Client: The target is a pantoate--beta-alanine ligase-like protein from flowering plants, possibly a single domain: MSLPINKSLSIAKFAVQTGQVSCKELINSVMQEISESGGKIDYAEIEDQESLEAVEEIKKPIVFCIAAWFGKVRLIDDIEISV

The starting nanobody is: QVQLAETGGGLVQPGGARTLSCAASESVSSFNLIGWYRQAPGKPRELVAEIRRSGETVYGDSLKGRFTISRDNAANTVNLQMNNLAPEDTALYYCNAVLRGGGHMQEYWGQGTQVTVSS

Co-folded model of the target and the binder:
Amino acid sequence: MSLPINKSLSIAKFAVQTGQVSCKELINSVMQEISESGGKIDYAEIEDQESLEAVEEIKKPIVFCIAAWFGKVRLIDDIEISV
Amino acid sequence: QVQLAETGGGLVQPGGARTLSCAASESVSSFNLIGWYRQAPGKPRELVAEIRRSGETVYGDSLKGRFTISRDNAANTVNLQMNNLAPEDTALYYCNAVLRGGGHMQEYWGQGTQVTVSS
């Protein structure tokens, strides 16, 4: 069984590679995908890789971190995305 | 390795108040998430409250207004102030944290502290 969070993060990486720059839109898209897969979002944040501060636009390397509940199981994953 | 230790549990009368404290082996301001979950017998574990690195707080749907979470950087603890306790609040309360160390997010749980609300 593939990890639903990893799939959503991989799709988000592709969206950035094809021009997505809005962290808010990216987070919302991933949250929707995970919810449609049966997950309940616990944590979904994009931070600058160096400063670990939240960012509004993707201009430098970021990390996208997700935690979500699928029933009684909490799944946690992240992905680094270079620009 | 990250260690979390809960204190403050025990017996409480209905309507009473209690503060739970979670001591952490890492700075409490460095965690992506740190907070409290609880589990009553026969029920799933549920979110009580958590604090993000930014300081933003999130509360479980049924608990807001009675419970307050805070970080105490001087004591290096995350505290849960519980007010107006009811029998429904009887549960094992767990400290939980998520930290991205070494390039990956990892989850940590404390052993839990029991809060029992009885007349």

Where is the site?

Consultant: Mostly on target strands, including Y43, V63, C65, W69, I76, R74 and the acidic D42, E45, E47, D78 and E80. Numbering is sequential along each chain, not by an antibody scheme. All structures and binding effects here are computed, not measured.

Client: The first step changes the binder from R to K at position 52 and G to E at position 102. What happens?

Consultant: Predicted binding is stronger, and this becomes the baseline. In CDR2, K52 keeps the positive charge, packing against target Y43 and pairing with E45 as arginine does. Position 102 in CDR3 has no lasting contact either way, so the contacts leave the gain unexplained.

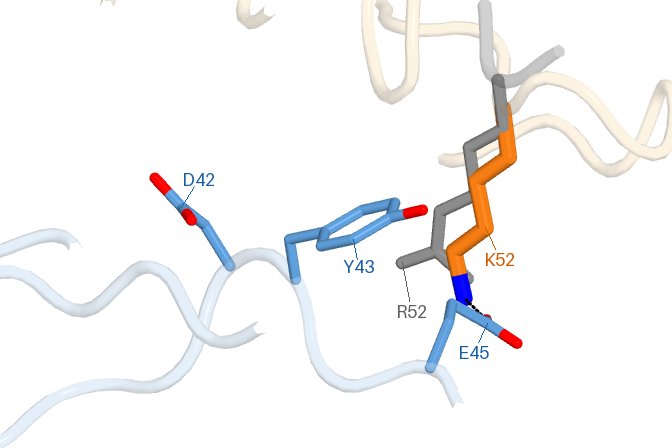
R to K at position 52 beside target D42, Y43 and E45, with the old side chain gray, the new one orange and target residues blue. These views use one predicted model apiece and draw its polar contacts as dashes; a bond that most other predictions lack is treated as absent in the text.

Client: What about L to P at position 33 with R to Q at position 53?

Consultant: This is expected to be a much weaker binder, with no reliable pose. In the baseline, L33 in CDR1 rests on target Y43, while R53 in CDR2 pairs with E47 and touches L52. Proline may distort the loop, and glutamine lacks the charge.

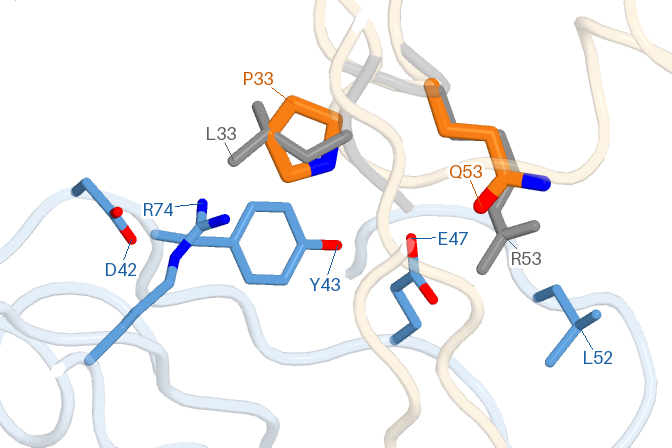
R to Q at position 53 and L to P at position 33, overlaid on the baseline pose near target Y43, E47 and L52.

Client: And N to R at position 32, L to F at position 33 and M to F at position 105?

Consultant: Predicted binding is far weaker, and the placement uncertain. Baseline N32 hydrogen-bonds to target Y43, and M105 in CDR3 lies against C65, I76 and D78. All three new side chains are bulkier, so crowding is possible.

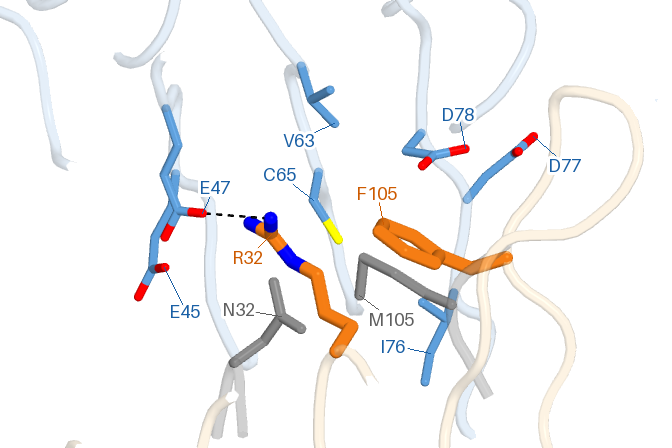
M to F at position 105 and N to R at position 32, with target E45, E47, C65 and I76.

Client: M to F at position 105 alone?

Consultant: Again a much weaker binder is expected, without a dependable pose. In this setting, flexible methionine may fit against target C65 and I76 where a rigid ring cannot.

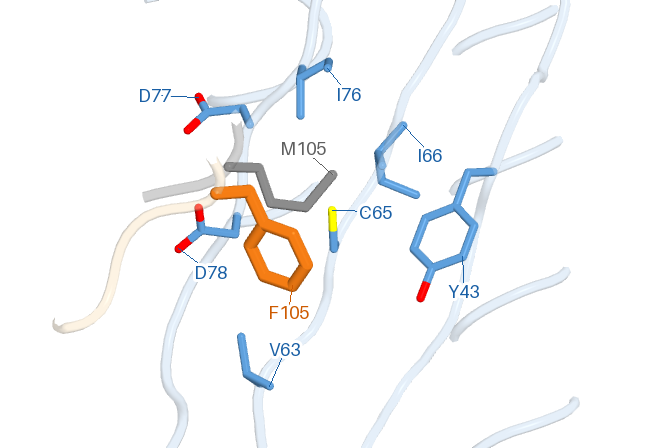
M to F at position 105, with target C65, I76 and D78.

Client: Suppose E to R at position 50, M to F at position 105 and E to F at position 107?

Consultant: Predicted binding is much weaker, with no convincing arrangement. E50 only grazes target D42, but E107 pairs with target R74 and touches I76. Losing that charge pair may hurt, although F105 alone already does.

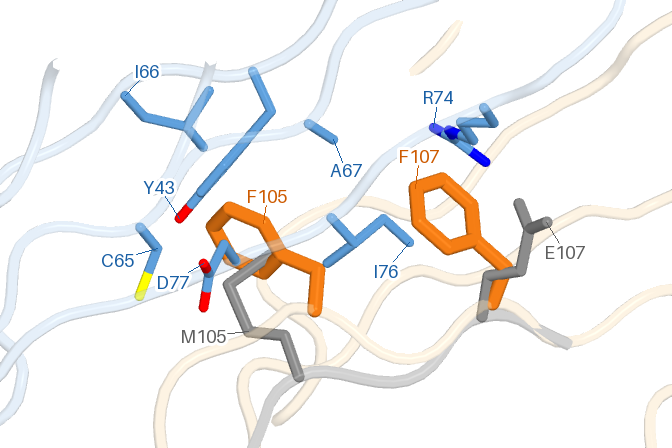
M to F at position 105 and E to F at position 107, overlaid on the baseline pose near target C65, R74 and I76.

Client: How about R to Y at position 53 and H to V at position 104?

Consultant: Expect a far weaker binder, whose pose is unresolved. H104 merely brushes target D78, so the likelier cost is losing the salt bridge from R53 to target E47.

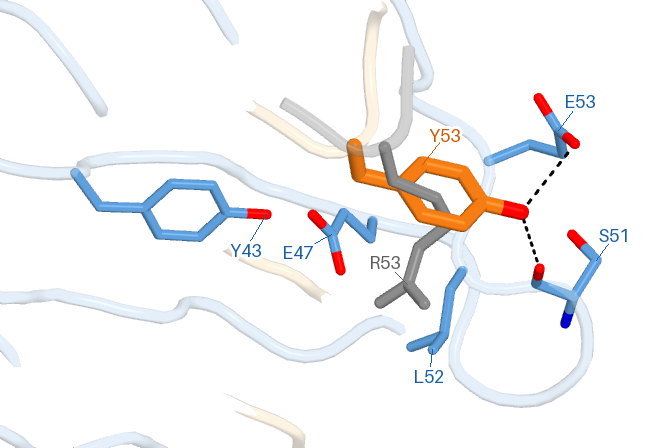
R to Y at position 53, with target Y43, E47 and L52.

Client: N to R at position 32, L to R at position 33 and R to Y at position 100?

Consultant: Predicted binding is far weaker, and no pose is trustworthy. Baseline R100 in CDR3 touches target V63 and bridges to D78 and E80, a charge pairing tyrosine cannot supply. Both CDR1 contacts with target Y43 are altered too, so blame is unclear.

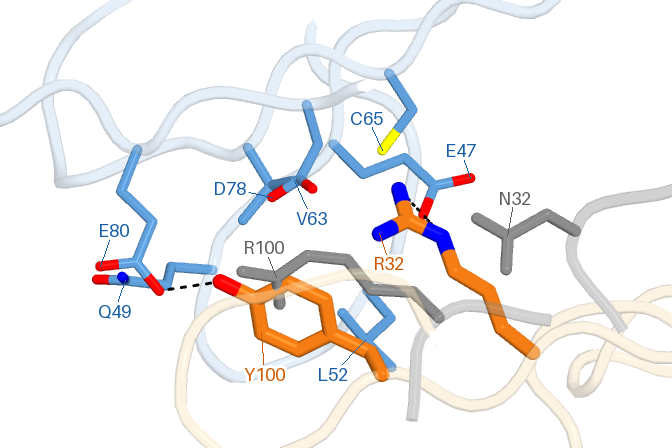
R to Y at position 100 and N to R at position 32, with target E47, V63, D78 and E80.

Client: What of N to L at position 32, L to F at position 33 and M to F at position 105?

Consultant: This is expected to be a stronger binder, and it becomes the baseline. The pose shifts. L32 packs against target Y43 without asparagine's hydrogen bond, and F33 leaves Y43 for D42, A67 and R74. F105 keeps the backbone hydrogen bond to target D78 and covers Y43, C65, I66, I76 and D77, a largely nonpolar patch suited to a ring.

Binder K52 trades target Y43 and E45 for a salt bridge with D42, E50 pairs with target R74, and framework L47 takes over from Y37 against target W69. The third step differs only in having R32, so that position matters: leucine may permit a pose that accommodates both rings.

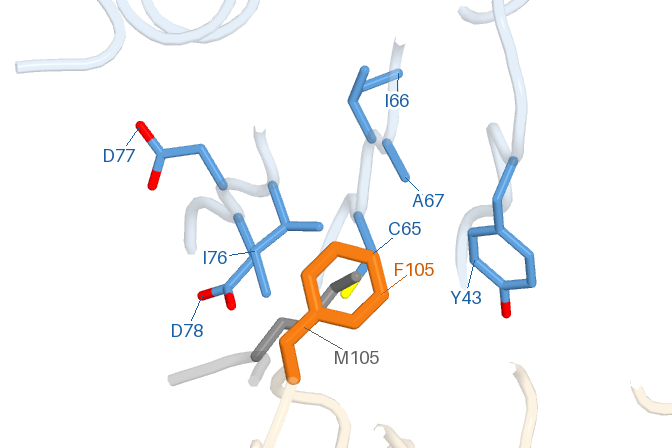
M to F at position 105, with target Y43, C65, I66, I76 and D77.

Client: From there, F to Q at position 33, E to W at position 50 and F to Y at position 105?

Consultant: Predicted binding is much weaker, with no settled placement. Glutamine gives up the ring against target A67, tryptophan cannot form the salt bridge to R74, and tyrosine brings a hydroxyl to the patch around C65. Any could be responsible.

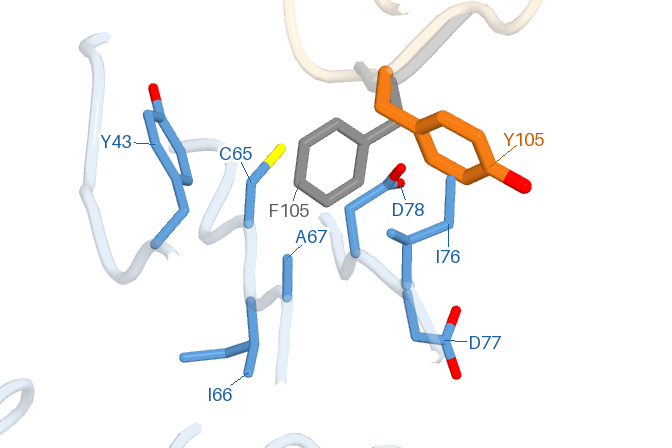
F to Y at position 105, overlaid on the baseline pose near target Y43, C65 and I76.

Client: F to Y at position 33 with H to K at position 104?

Consultant: A weaker binder is expected. Y33 keeps phenylalanine's contacts and adds a hydrogen bond to target D42. Baseline H104 now lies against target V63, D78 and E80, hydrogen-bonding to both acids; K104 gains a salt bridge with E80 but loses those bonds and V63. Binder R100 also loses its bond to target E45's backbone. These losses may outweigh the gains, which include framework contacts with target W69 and K72.

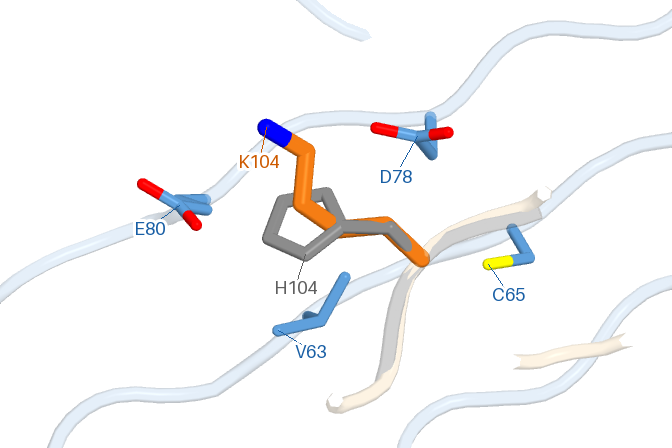
H to K at position 104, with target V63, D78 and E80.

Client: And F to W at position 33 with F to P at position 105?

Consultant: Predicted binding is far weaker, and the pose moves. W33 reaches target Y43 and I76 but leaves D42. P105 touches only I76 and D78, and its backbone hydrogen bond is gone; proline has no amide hydrogen to donate. Binder R53 regains target E47, apparently too little to compensate, while L47 loses target W69 and R100 loses Y43.

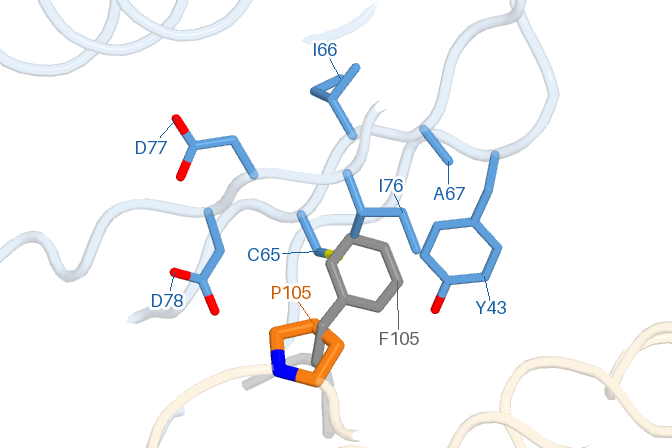
F to P at position 105, with target C65, I76 and D78.

Client: L to S at position 32, R to E at position 100 and G to K at position 103?

Consultant: That is expected to be a much weaker binder, with no credible pose. Baseline R100 now pairs with target E47, lies along Y43 and C65, and hydrogen-bonds to Y43 and the backbones of E45 and V63. Glutamate would probably be repelled there. Serine also offers Y43 less surface, and lysine may crowd the spot where G103 skims the target.

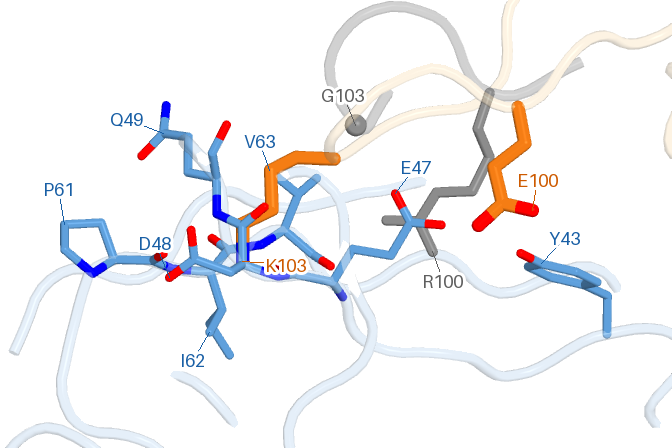
R to E at position 100 and G to K at position 103, overlaid on the baseline pose near target Y43, E47 and V63.

Client: What does G to R at position 101 do?

Consultant: Predicted binding is stronger, making this the baseline. Neither residue contacts the target consistently, so any reason is speculative: arginine might restrict CDR3's flexibility or complement the site's overall negative charge.

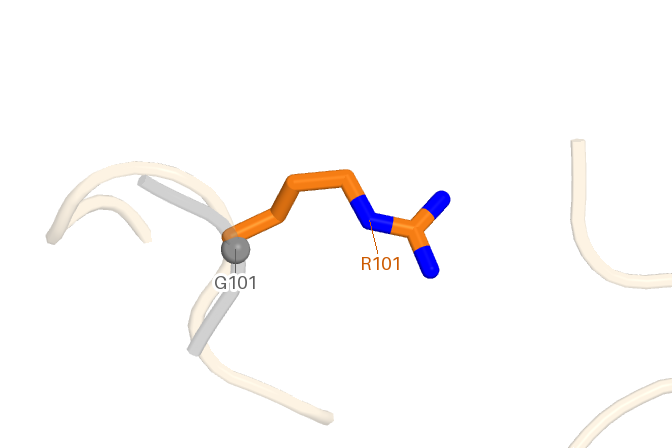
G to R at position 101, with no target residue close enough to draw.

Client: F to Q at position 33 and F to M at position 105?

Consultant: A far weaker binder is expected, its placement doubtful. The rings against target A67 and R74 and against C65 and I76 both disappear. Methionine serves in the starting pose, but the shifted one may depend on these rings.

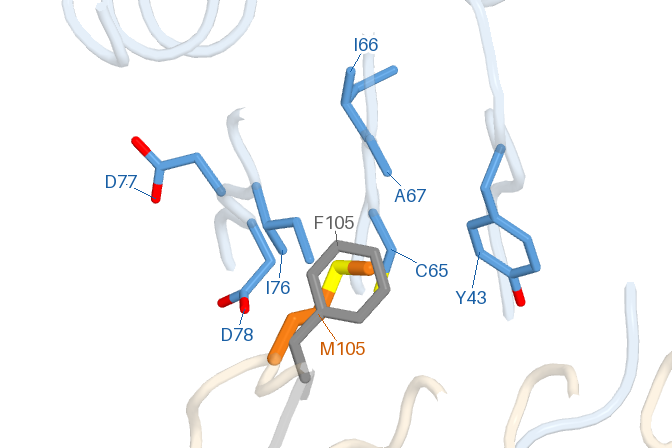
F to M at position 105, with target Y43, C65 and I76.

Client: R to N at position 100, G to D at position 103 and H to V at position 104?

Consultant: Predicted binding is much weaker, without a clear pose. Asparagine lacks arginine's reach and charge, aspartate puts an acid near target E47, and valine cannot make histidine's hydrogen bonds to D78 and E80.

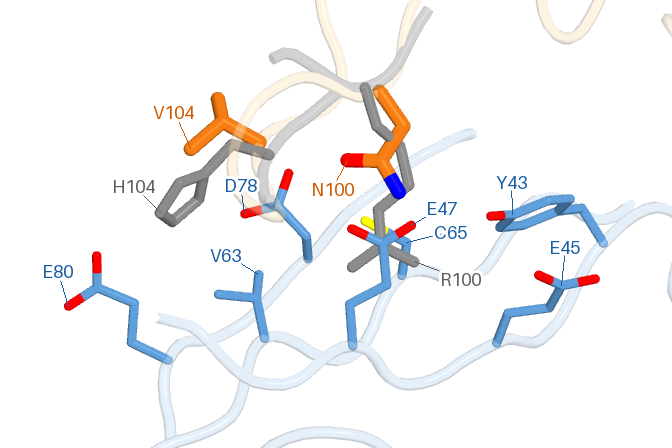
R to N at position 100 and H to V at position 104, overlaid on the baseline pose near target E47, D78 and E80.

Client: And F to P at position 33, R to D at position 100 and F to W at position 105?

Consultant: It is expected to be a far weaker binder, with no pose to rely on. Proline removes the ring against target A67, aspartate would face E47, and tryptophan may overfill the patch at C65. Their effects cannot be separated.

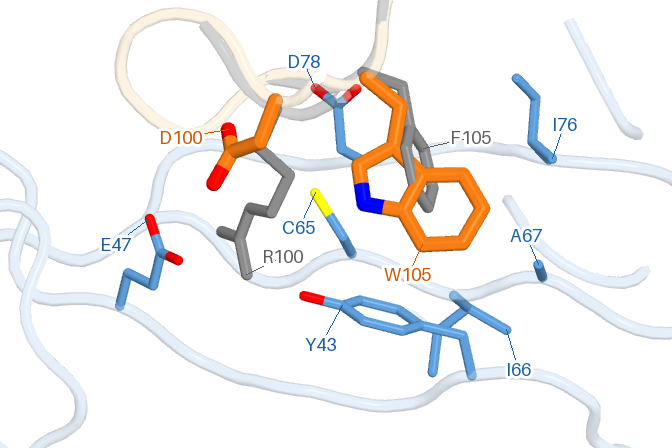
F to W at position 105 and R to D at position 100, overlaid on the baseline pose near target E47, C65 and I76.

Client: Which design is best overall?

Consultant: The one carrying L32, F33, K52, R101, E102 and F105. Its modelled interface is confident, and predicted binding is much stronger than at the start. Its sequence is: QVQLAETGGGLVQPGGARTLSCAASESVSSFLFIGWYRQAPGKPRELVAEIKRSGETVYGDSLKGRFTISRDNAANTVNLQMNNLAPEDTALYYCNAVLRREGHFQEYWGQGTQVTVSS

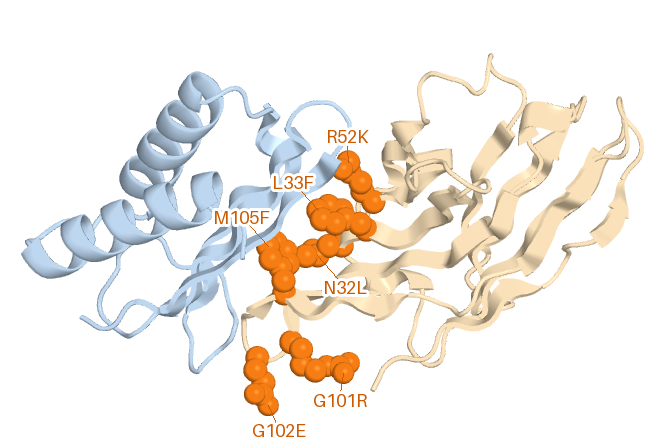
The final complex, target pale blue and binder pale orange, with side chains that differ from the start as orange spheres.

Client: So what does this target want?

Consultant: The predictions favor three nonpolar binder residues together: L32 against target Y43, F33 over A67 and R74, and F105 across C65, I66 and I76, with its backbone bonded to D78. Around them, they favor R100 toward target E47, H104 hydrogen-bonding to D78 and E80, K52 paired with D42, E50 paired with R74, and L47 against W69. R101 helps without steady contact.

They disfavor F105 without its CDR1 partners, and designs with arginine at 32, proline at 33 or 105, or anything tried in place of R100, especially on chemical grounds an acid. Most of these warnings come from combined replacements, so individual blame remains an inference.